# Nanobody edits against adenylyl-sulfate kinase

The target was a bacterial adenylyl-sulfate kinase, an enzyme of sulfate assimilation, and the binder was a 120-residue nanobody.

Target sequence: MAAARGFTLWFTGLSGAGKSTLASRVSAELVERGLLVEQLDGDVVRTHLSKGLGFSKEDRDANIERIGWVASRLTRAGAAVVVSAISPFAEARGRARAMVSEHGTFVEIHVATPLETCVERDVKGLYKRALAGEIADFTGVSSPYEEPEQPELRLDTSGMTPEESTARVLARLAELSLLPAPPSP

Starting nanobody: QVQLQESGGGLVQAGGSLRLSCAASGRGGILLNMAWFRQTPGKEREFVAAIIWQYGFALYADSVKGRLTISRGNAKNTVSLQMNVLKPDDTAVYYCAAYLYSGGVTTRYWGQGTQVTVSS

Modelled complex:
Amino acid sequence: MAAARGFTLWFTGLSGAGKSTLASRVSAELVERGLLVEQLDGDVVRTHLSKGLGFSKEDRDANIERIGWVASRLTRAGAAVVVSAISPFAEARGRARAMVSEHGTFVEIHVATPLETCVERDVKGLYKRALAGEIADFTGVSSPYEEPEQPELRLDTSGMTPEESTARVLARLAELSLLPAPPSP
Amino acid sequence: QVQLQESGGGLVQAGGSLRLSCAASGRGGILLNMAWFRQTPGKEREFVAAIIWQYGFALYADSVKGRLTISRGNAKNTVSLQMNVLKPDDTAVYYCAAYLYSGGVTTRYWGQGTQVTVSS
Repeated sequence: MAAARGFTLWFTGLSGAGKSTLASRVSAELVERGLLVEQLDGDVVRTHLSKGLGFSKEDRDANIERIGWVASRLTRAGAAVVVSAISPFAEARGRARAMVSEHGTFVEIHVATPLETCVERDVKGLYKRALAGEIADFTGVSSPYEEPEQPELRLDTSGMTPEESTARVLARLAELSLLPAPPSP
Repeated sequence: QVQLQESGGGLVQAGGSLRLSCAASGRGGILLNMAWFRQTPGKEREFVAAIIWQYGFALYADSVKGRLTISRGNAKNTVSLQMNVLKPDDTAVYYCAAYLYSGGVTTRYWGQGTQVTVSS
């Protein structure tokens, strides 16, 4: 008997786009629907799995490859894996997609919040500091972001409440037959 | 191999205007942003304004907000800085800068600078 296949929901986008907030809200909804959910947040991964990696292209690609491999193992095991990472380079995202797709469904969500909104949300002033040269290898400023060409979903969150954004992701999962019915109240 | 050529500096009366221009040539990579910095004698080079090239989005230092405007120039790979209502405190050497990305590496290039002098 073939085991039920898991899936990986991969949030990519600029710093300040809302990836982690959206990932956490979606994760909570998936848990309430009875799925085994495993979150892989880029910052948390850098604390544990990817300690010592910096923000050069080489280090970013290595980090994304590690996350993709772990996500593929969890997907094979039947989990709903929720990744939130800038993941700026298309080739590395493609390799992660390939690894996951051997075992289940890869769902790329481009959190395409406009740069202006990301800058407005940036209470620490990271974008200005990066432009001034105080922060090296900052995605969108001193390191490129290669936008996904064919993500399963592209969201601009600047005109949405968190509830609306979450609903859009869940609707897309339902369209892909990845979302179980909500439990009875 | 990237060269930045500034132009448009000079002497101007307080309250007047200048337009600086900078063109990048010899590119072998992706232009990420172009920026203006300025430096007065005895002080560190300070950020003035930048355009993030992919998005066409401009950012400004608080000290120049509302008086200086950065924009893409008419020629390819050109940025300009429109400087209005100039004050003596705006006197500085203005430097163009650009970040270019090639082969996994980002390099910041600087122009030679153009003098702006605002007389009272």

The site combined a helical patch of the target, including Leu115, Glu116, Val119, Lys128 and Leu131, with loop residues such as Phe89 and the stretch from Val141 to Glu147. Numbering runs sequentially along each chain, not by an antibody scheme.

All structures and binding changes were predicted and scored by computer, not measured in the lab. Each mutant was made from, and compared with, the parent, meaning the best nanobody so far.

## Phe57 to Val

Phe57, in the binder's CDR2, lay against the target's Leu115, Glu116 and Val119. Replacing it with valine was expected to enhance affinity greatly, and this mutant became the parent.

Valine kept only the Glu116 contact. Binder Ala50 also lost touch with target Leu131, and binder Asp62 lost its salt bridge to target Lys128. These losses did not explain the gain, though the large ring may have crowded the helix.

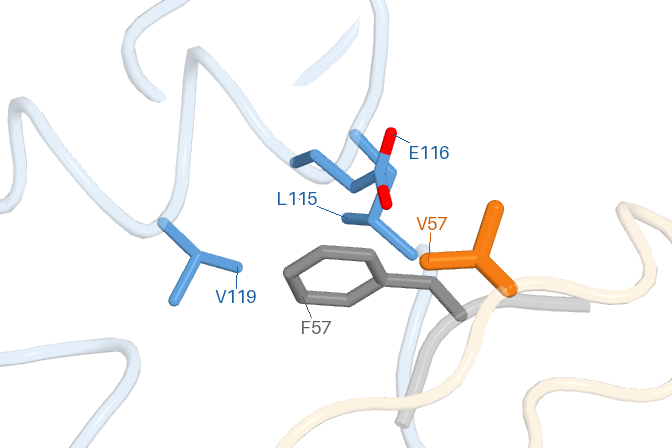
Phe57 to Val beside Leu115, Glu116 and Val119, with the old side chain gray, the new one orange and target residues blue. These views use one predicted model apiece and draw its polar contacts as dashes; only those that persist from model to model count as bonds in the text.

## Gln54 to Lys

Gln54 in CDR2 hydrogen-bonded to the backbone of target Tyr145. The lysine mutant ranked lower and was not kept.

Lysine retained that bond and added a salt bridge to target Glu147. The binder's Asp62 regained its bridge, while its Tyr99 lost contact with target Ser142. Exposed salt bridges often barely repay the cost of displacing water, which may be why the additions brought no benefit here.

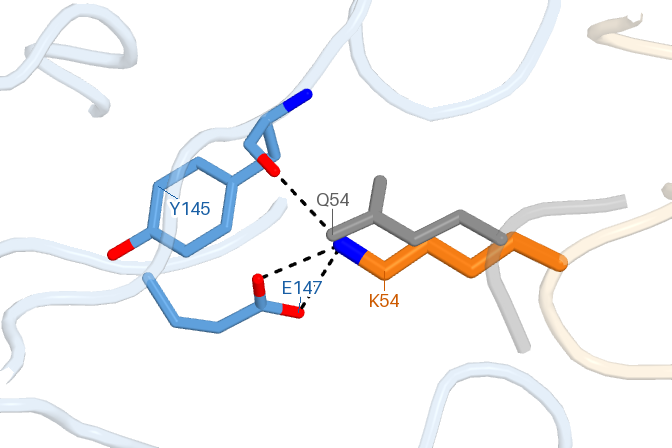
Gln54 to Lys with target Tyr145 and Glu147.

## Gly104 to Arg

Gly104 in CDR3 only grazed the target's Lys57. Arginine was predicted to destabilize the complex severely, so glycine stayed.

The new side chain formed a salt bridge with target Glu58 but also pressed against the positively charged Lys57. Repulsion, or the loss of glycine's backbone flexibility, probably outweighed the bridge.

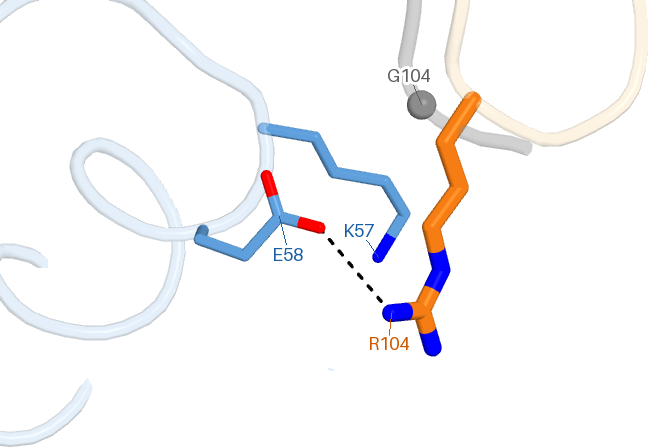
Gly104 to Arg with target Lys57 and Glu58.

## Tyr101 to Asp

Tyr101 in CDR3 rested on target Pro144. With aspartate there, the design was far inferior by the score and was dropped.

The prediction gave no reliable binding arrangement, so no new contacts could be read. Aromatic rings stack well on proline, and a small charged group was presumably a poor substitute.

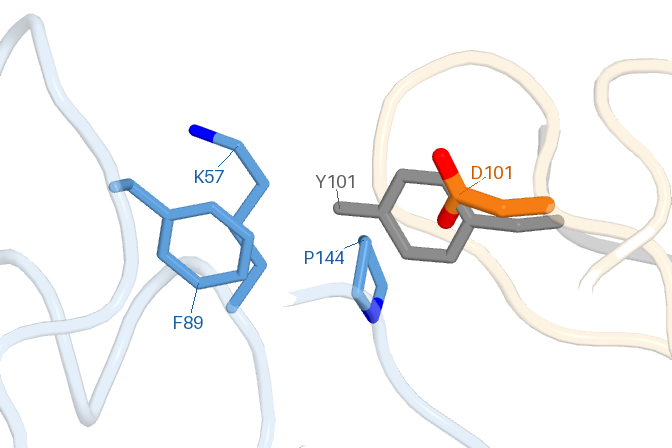
Tyr101 to Asp with target Lys57, Phe89 and Pro144.

## Tyr101 to His

The same tyrosine on target Pro144 was changed to histidine. This edit was expected to hurt, and the parent stood.

Histidine still lay on the proline, but its smaller, more polar ring probably offered less nonpolar surface.

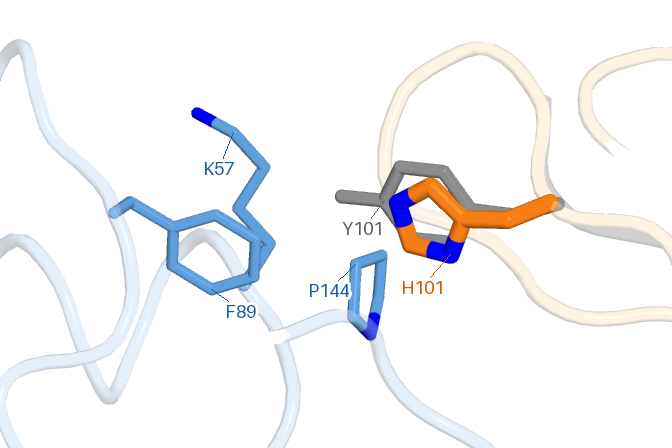
Tyr101 to His with target Lys57, Phe89 and Pro144.

## Tyr55 to Val

In the parent, Tyr55 of CDR2 brushed the target's Leu14, Leu115, Tyr145 and Glu147. Valine was expected to reduce affinity sharply and was rejected.

It packed against Leu115, and binder Asp62 again bridged to target Lys128. The tyrosine's light contacts may together have filled a space that valine was too short to span.

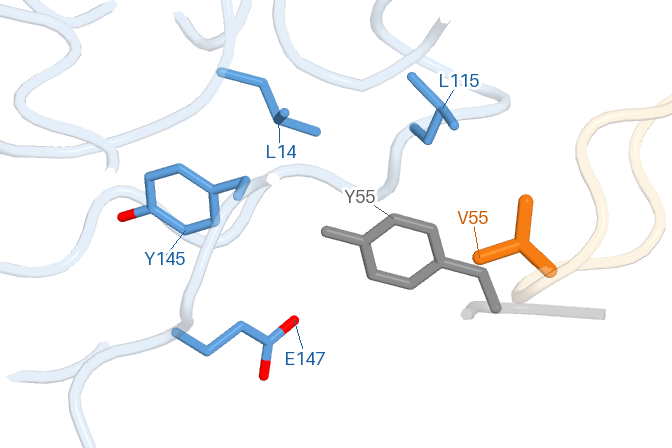
Tyr55 to Val among target Leu14, Leu115, Tyr145 and Glu147.

## Tyr99 to Asn

Tyr99 in CDR3 leaned on target Ser142. The asparagine mutant ranked about level with the parent and did not replace it.

Asparagine hardly reached Ser142, but the binder's Asn33 and Ala50 gained contact with target Leu131, and its Phe47 with target Lys128. The ring seemed dispensable, perhaps because these contacts compensated.

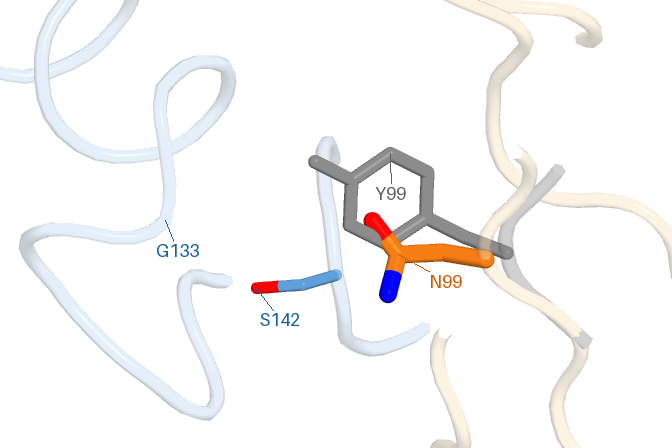
Tyr99 to Asn with target Gly133 and Ser142.

## Val57 to Leu

Val57 touched only Glu116 of the target. Leucine left predicted affinity essentially unchanged, and valine remained.

The longer side chain reached target Leu115 as well, suggesting that the position had room for moderate growth without rewarding it.

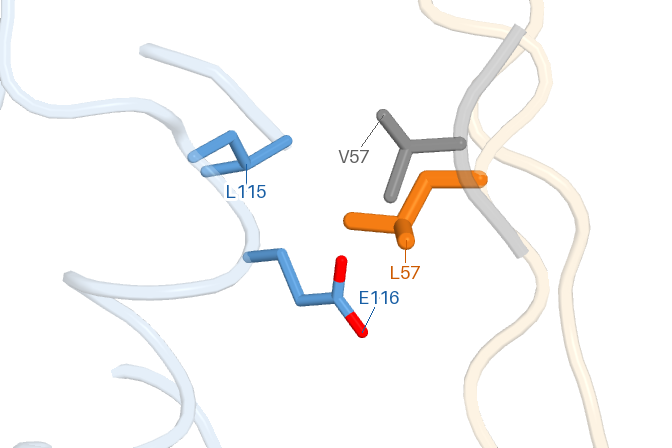
Val57 to Leu with target Leu115 and Glu116.

## Tyr101 to Phe

Tyr101, still resting on target Pro144, was changed to phenylalanine, removing its hydroxyl. The edit was predicted to stabilize the complex and was carried forward in a new parent.

Phenylalanine packed against the target's Lys57 and Phe89 as well as Pro144. Without a polar tip, the ring could probably settle more closely between the lysine's hydrocarbon stem and the two target rings.

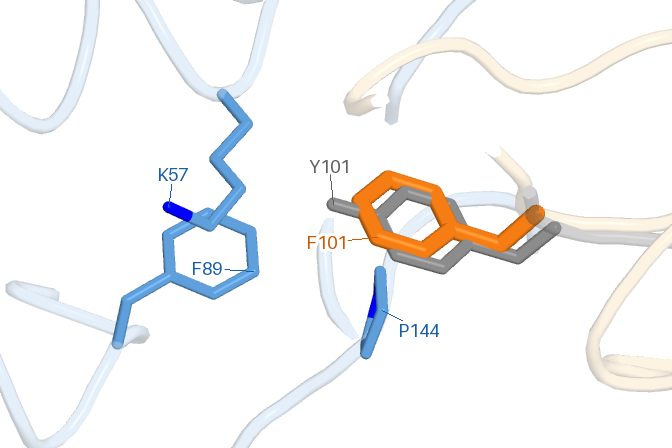
Tyr101 to Phe with target Lys57, Phe89 and Pro144.

## Gly28 to Ser

Gly28 in CDR1 had no lasting contact with the target. Serine made no appreciable difference to the ranking, and the parent was retained.

It also stayed clear of the target, which likely explained the tolerance.

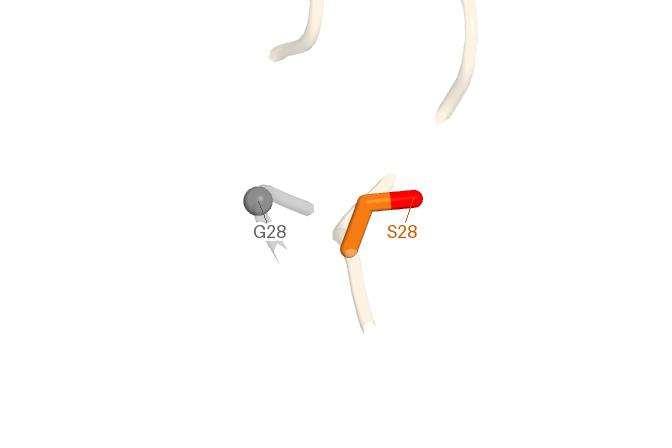
Gly28 to Ser, with no target residue close enough to draw.

## Ala58 to Thr

Ala58 in CDR2 likewise made no consistent target contact. The threonine mutant was inferior by the score and was set aside.

Threonine formed no contact either, so the interface offered no explanation. Its branched side chain may have disturbed the positioning of CDR2.

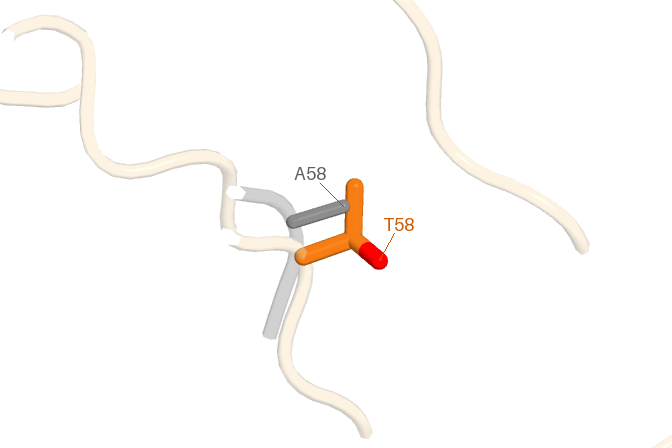
Ala58 to Thr, with no target residue in drawing range.

## Leu100 to Phe

Leu100 in CDR3 did not steadily engage the target. Phenylalanine was expected neither to help nor to hurt and was not adopted.

The ring found no partner on the target, so its added bulk apparently went unused, although binder Phe47 gained contact with target Ala132.

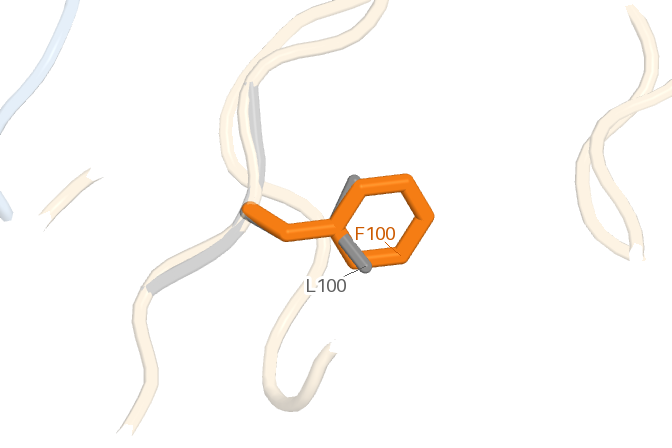
Leu100 to Phe, with no target residue near enough to show.

## Tyr99 to Asp

Tyr99, packed against target Ser142, was changed to aspartate. The mutant ranked alongside the parent, which stayed in place.

Aspartate only skimmed Ser142, while the binder's Asn33 and Ala50 picked up target Leu131 and its Phe47 picked up target Ala132. As with asparagine, packing elsewhere may have offset the missing ring.

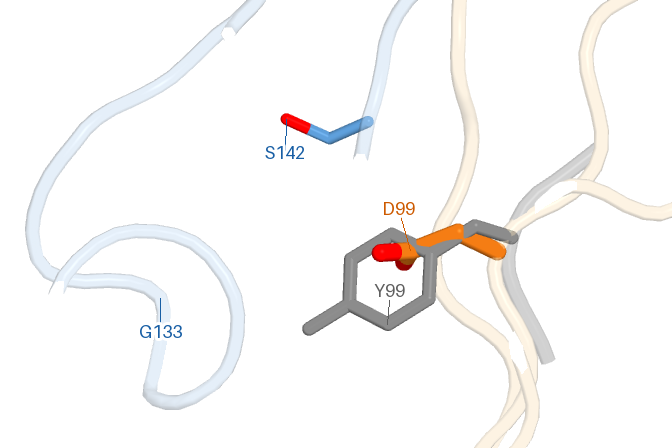
Tyr99 to Asp with target Gly133 and Ser142.

## Phe101 to Leu

Phe101 sat against the target's Lys57, Phe89 and Pro144. A large reduction in affinity was expected with leucine, so phenylalanine was kept.

Leucine reached only Pro144. Together with the other edits here, this suggested that the position needed a broad, flat ring as well as hydrophobicity.

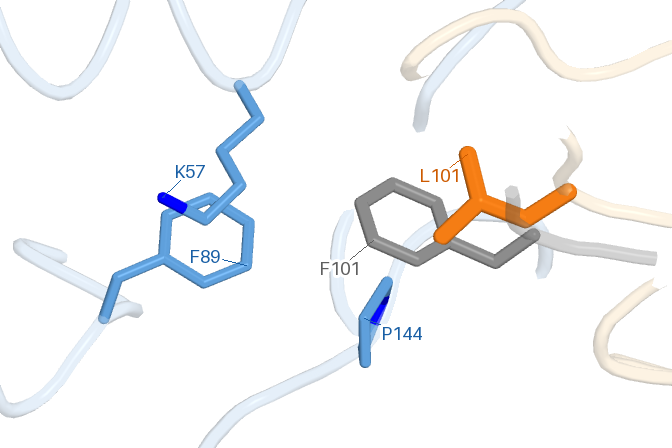
Phe101 to Leu with target Lys57, Phe89 and Pro144.

## Gln54 to Arg, Val57 to Tyr, Val105 to Ile and Thr106 to Ser

Before these edits, Gln54 bonded to the backbone of target Tyr145, Val57 touched target Glu116, and Val105 had no steady partner. Thr106 packed against target Ser142 and hydrogen-bonded to its backbone. The combined mutant ranked far lower and was discarded.

Arg54 traded the backbone bond for a salt bridge to target Glu147, and Tyr57 spread over target Leu115, Glu116 and Val119. Ile105 remained out of contact, and Ser106 kept the hydrogen bond but not the packing. The binder's Asn33, Phe47 and Ala50 gained contacts around target Leu131 and Ala132, while its Leu59 lost target Val119. A large ring at 57, the lost bond or the lost packing could each have contributed, but none was isolated.

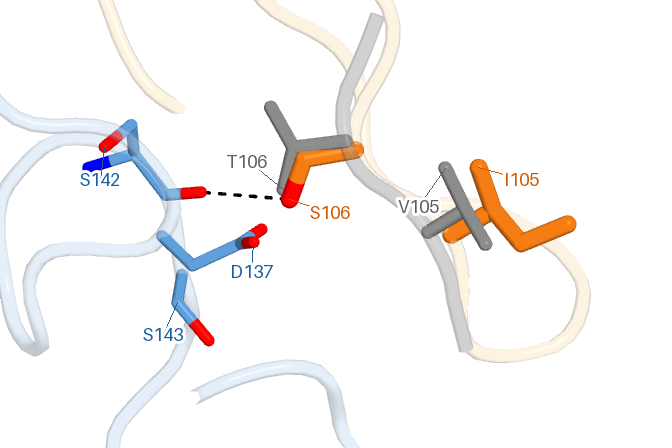
Thr106 to Ser and Val105 to Ile with target Asp137, Ser142 and Ser143.

## Gly28 to Ser, Gln54 to Lys, Val57 to His and Tyr99 to Asp

In the parent, Gly28 made no steady contact, while Gln54, Val57 and Tyr99 met the target's Tyr145 backbone, Glu116 and Ser142, respectively. Together the four edits were expected to enhance affinity, and all were kept.

Lys54 held the backbone bond and bridged to target Glu147, and His57 touched target Leu115 and Glu116. Ser28 stayed out of contact, and Asp99 scarcely met Ser142. Binder Asn33 gained target Leu131, and binder Phe47 gained target Lys128 and Ala132. No single edit could be credited: individually, Ser28 and Asp99 had been neutral, Lys54 had ranked lower in an earlier parent, and His57 was untested.

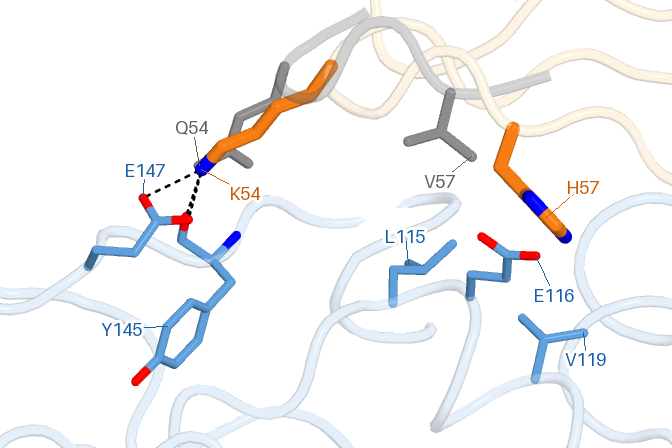
Val57 to His and Gln54 to Lys with target Leu115, Glu116, Val119, Tyr145 and Glu147.

## Final design

That mutant was the best overall, ranking far higher than the start, with a confidently predicted interface. It differed from the start by Ser28, Lys54, His57, Asp99 and Phe101.

Final nanobody: QVQLQESGGGLVQAGGSLRLSCAASGRSGILLNMAWFRQTPGKEREFVAAIIWKYGHALYADSVKGRLTISRGNAKNTVSLQMNVLKPDDTAVYYCAADLFSGGVTTRYWGQGTQVTVSS

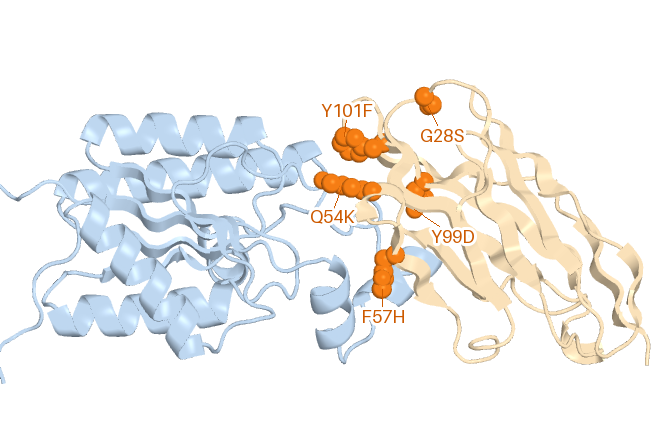
The final complex, with the target pale blue, the binder pale orange and side chains that differ from the start as orange spheres.

## What the target favored

The predictions favored a nonpolar aromatic ring at binder position 101, against the target's Lys57, Phe89 and Pro144. They preferred tyrosine to valine at 55, and a small or medium side chain to phenylalanine at 57. Lysine at 54, reaching target Tyr145 and Glu147, was favored only in combination, while positions 28, 99 and 100 tolerated the edits tried.

The rest of the modelled interface relied on binder Phe37, Phe47, Ala50, Ile52 and Leu59 covering the helical patch, and binder Leu32 lying along the target loop. The binder's Asn33, Thr106 and Arg108 hydrogen-bonded to the target backbone, and its Tyr60 and Asp62 held target Lys128.

The predictions argued against aspartate, histidine or leucine at binder position 101, threonine at 58, and arginine at 104 beside the target's lysine. Extra contacts or salt bridges alone were an unreliable guide to a higher rank.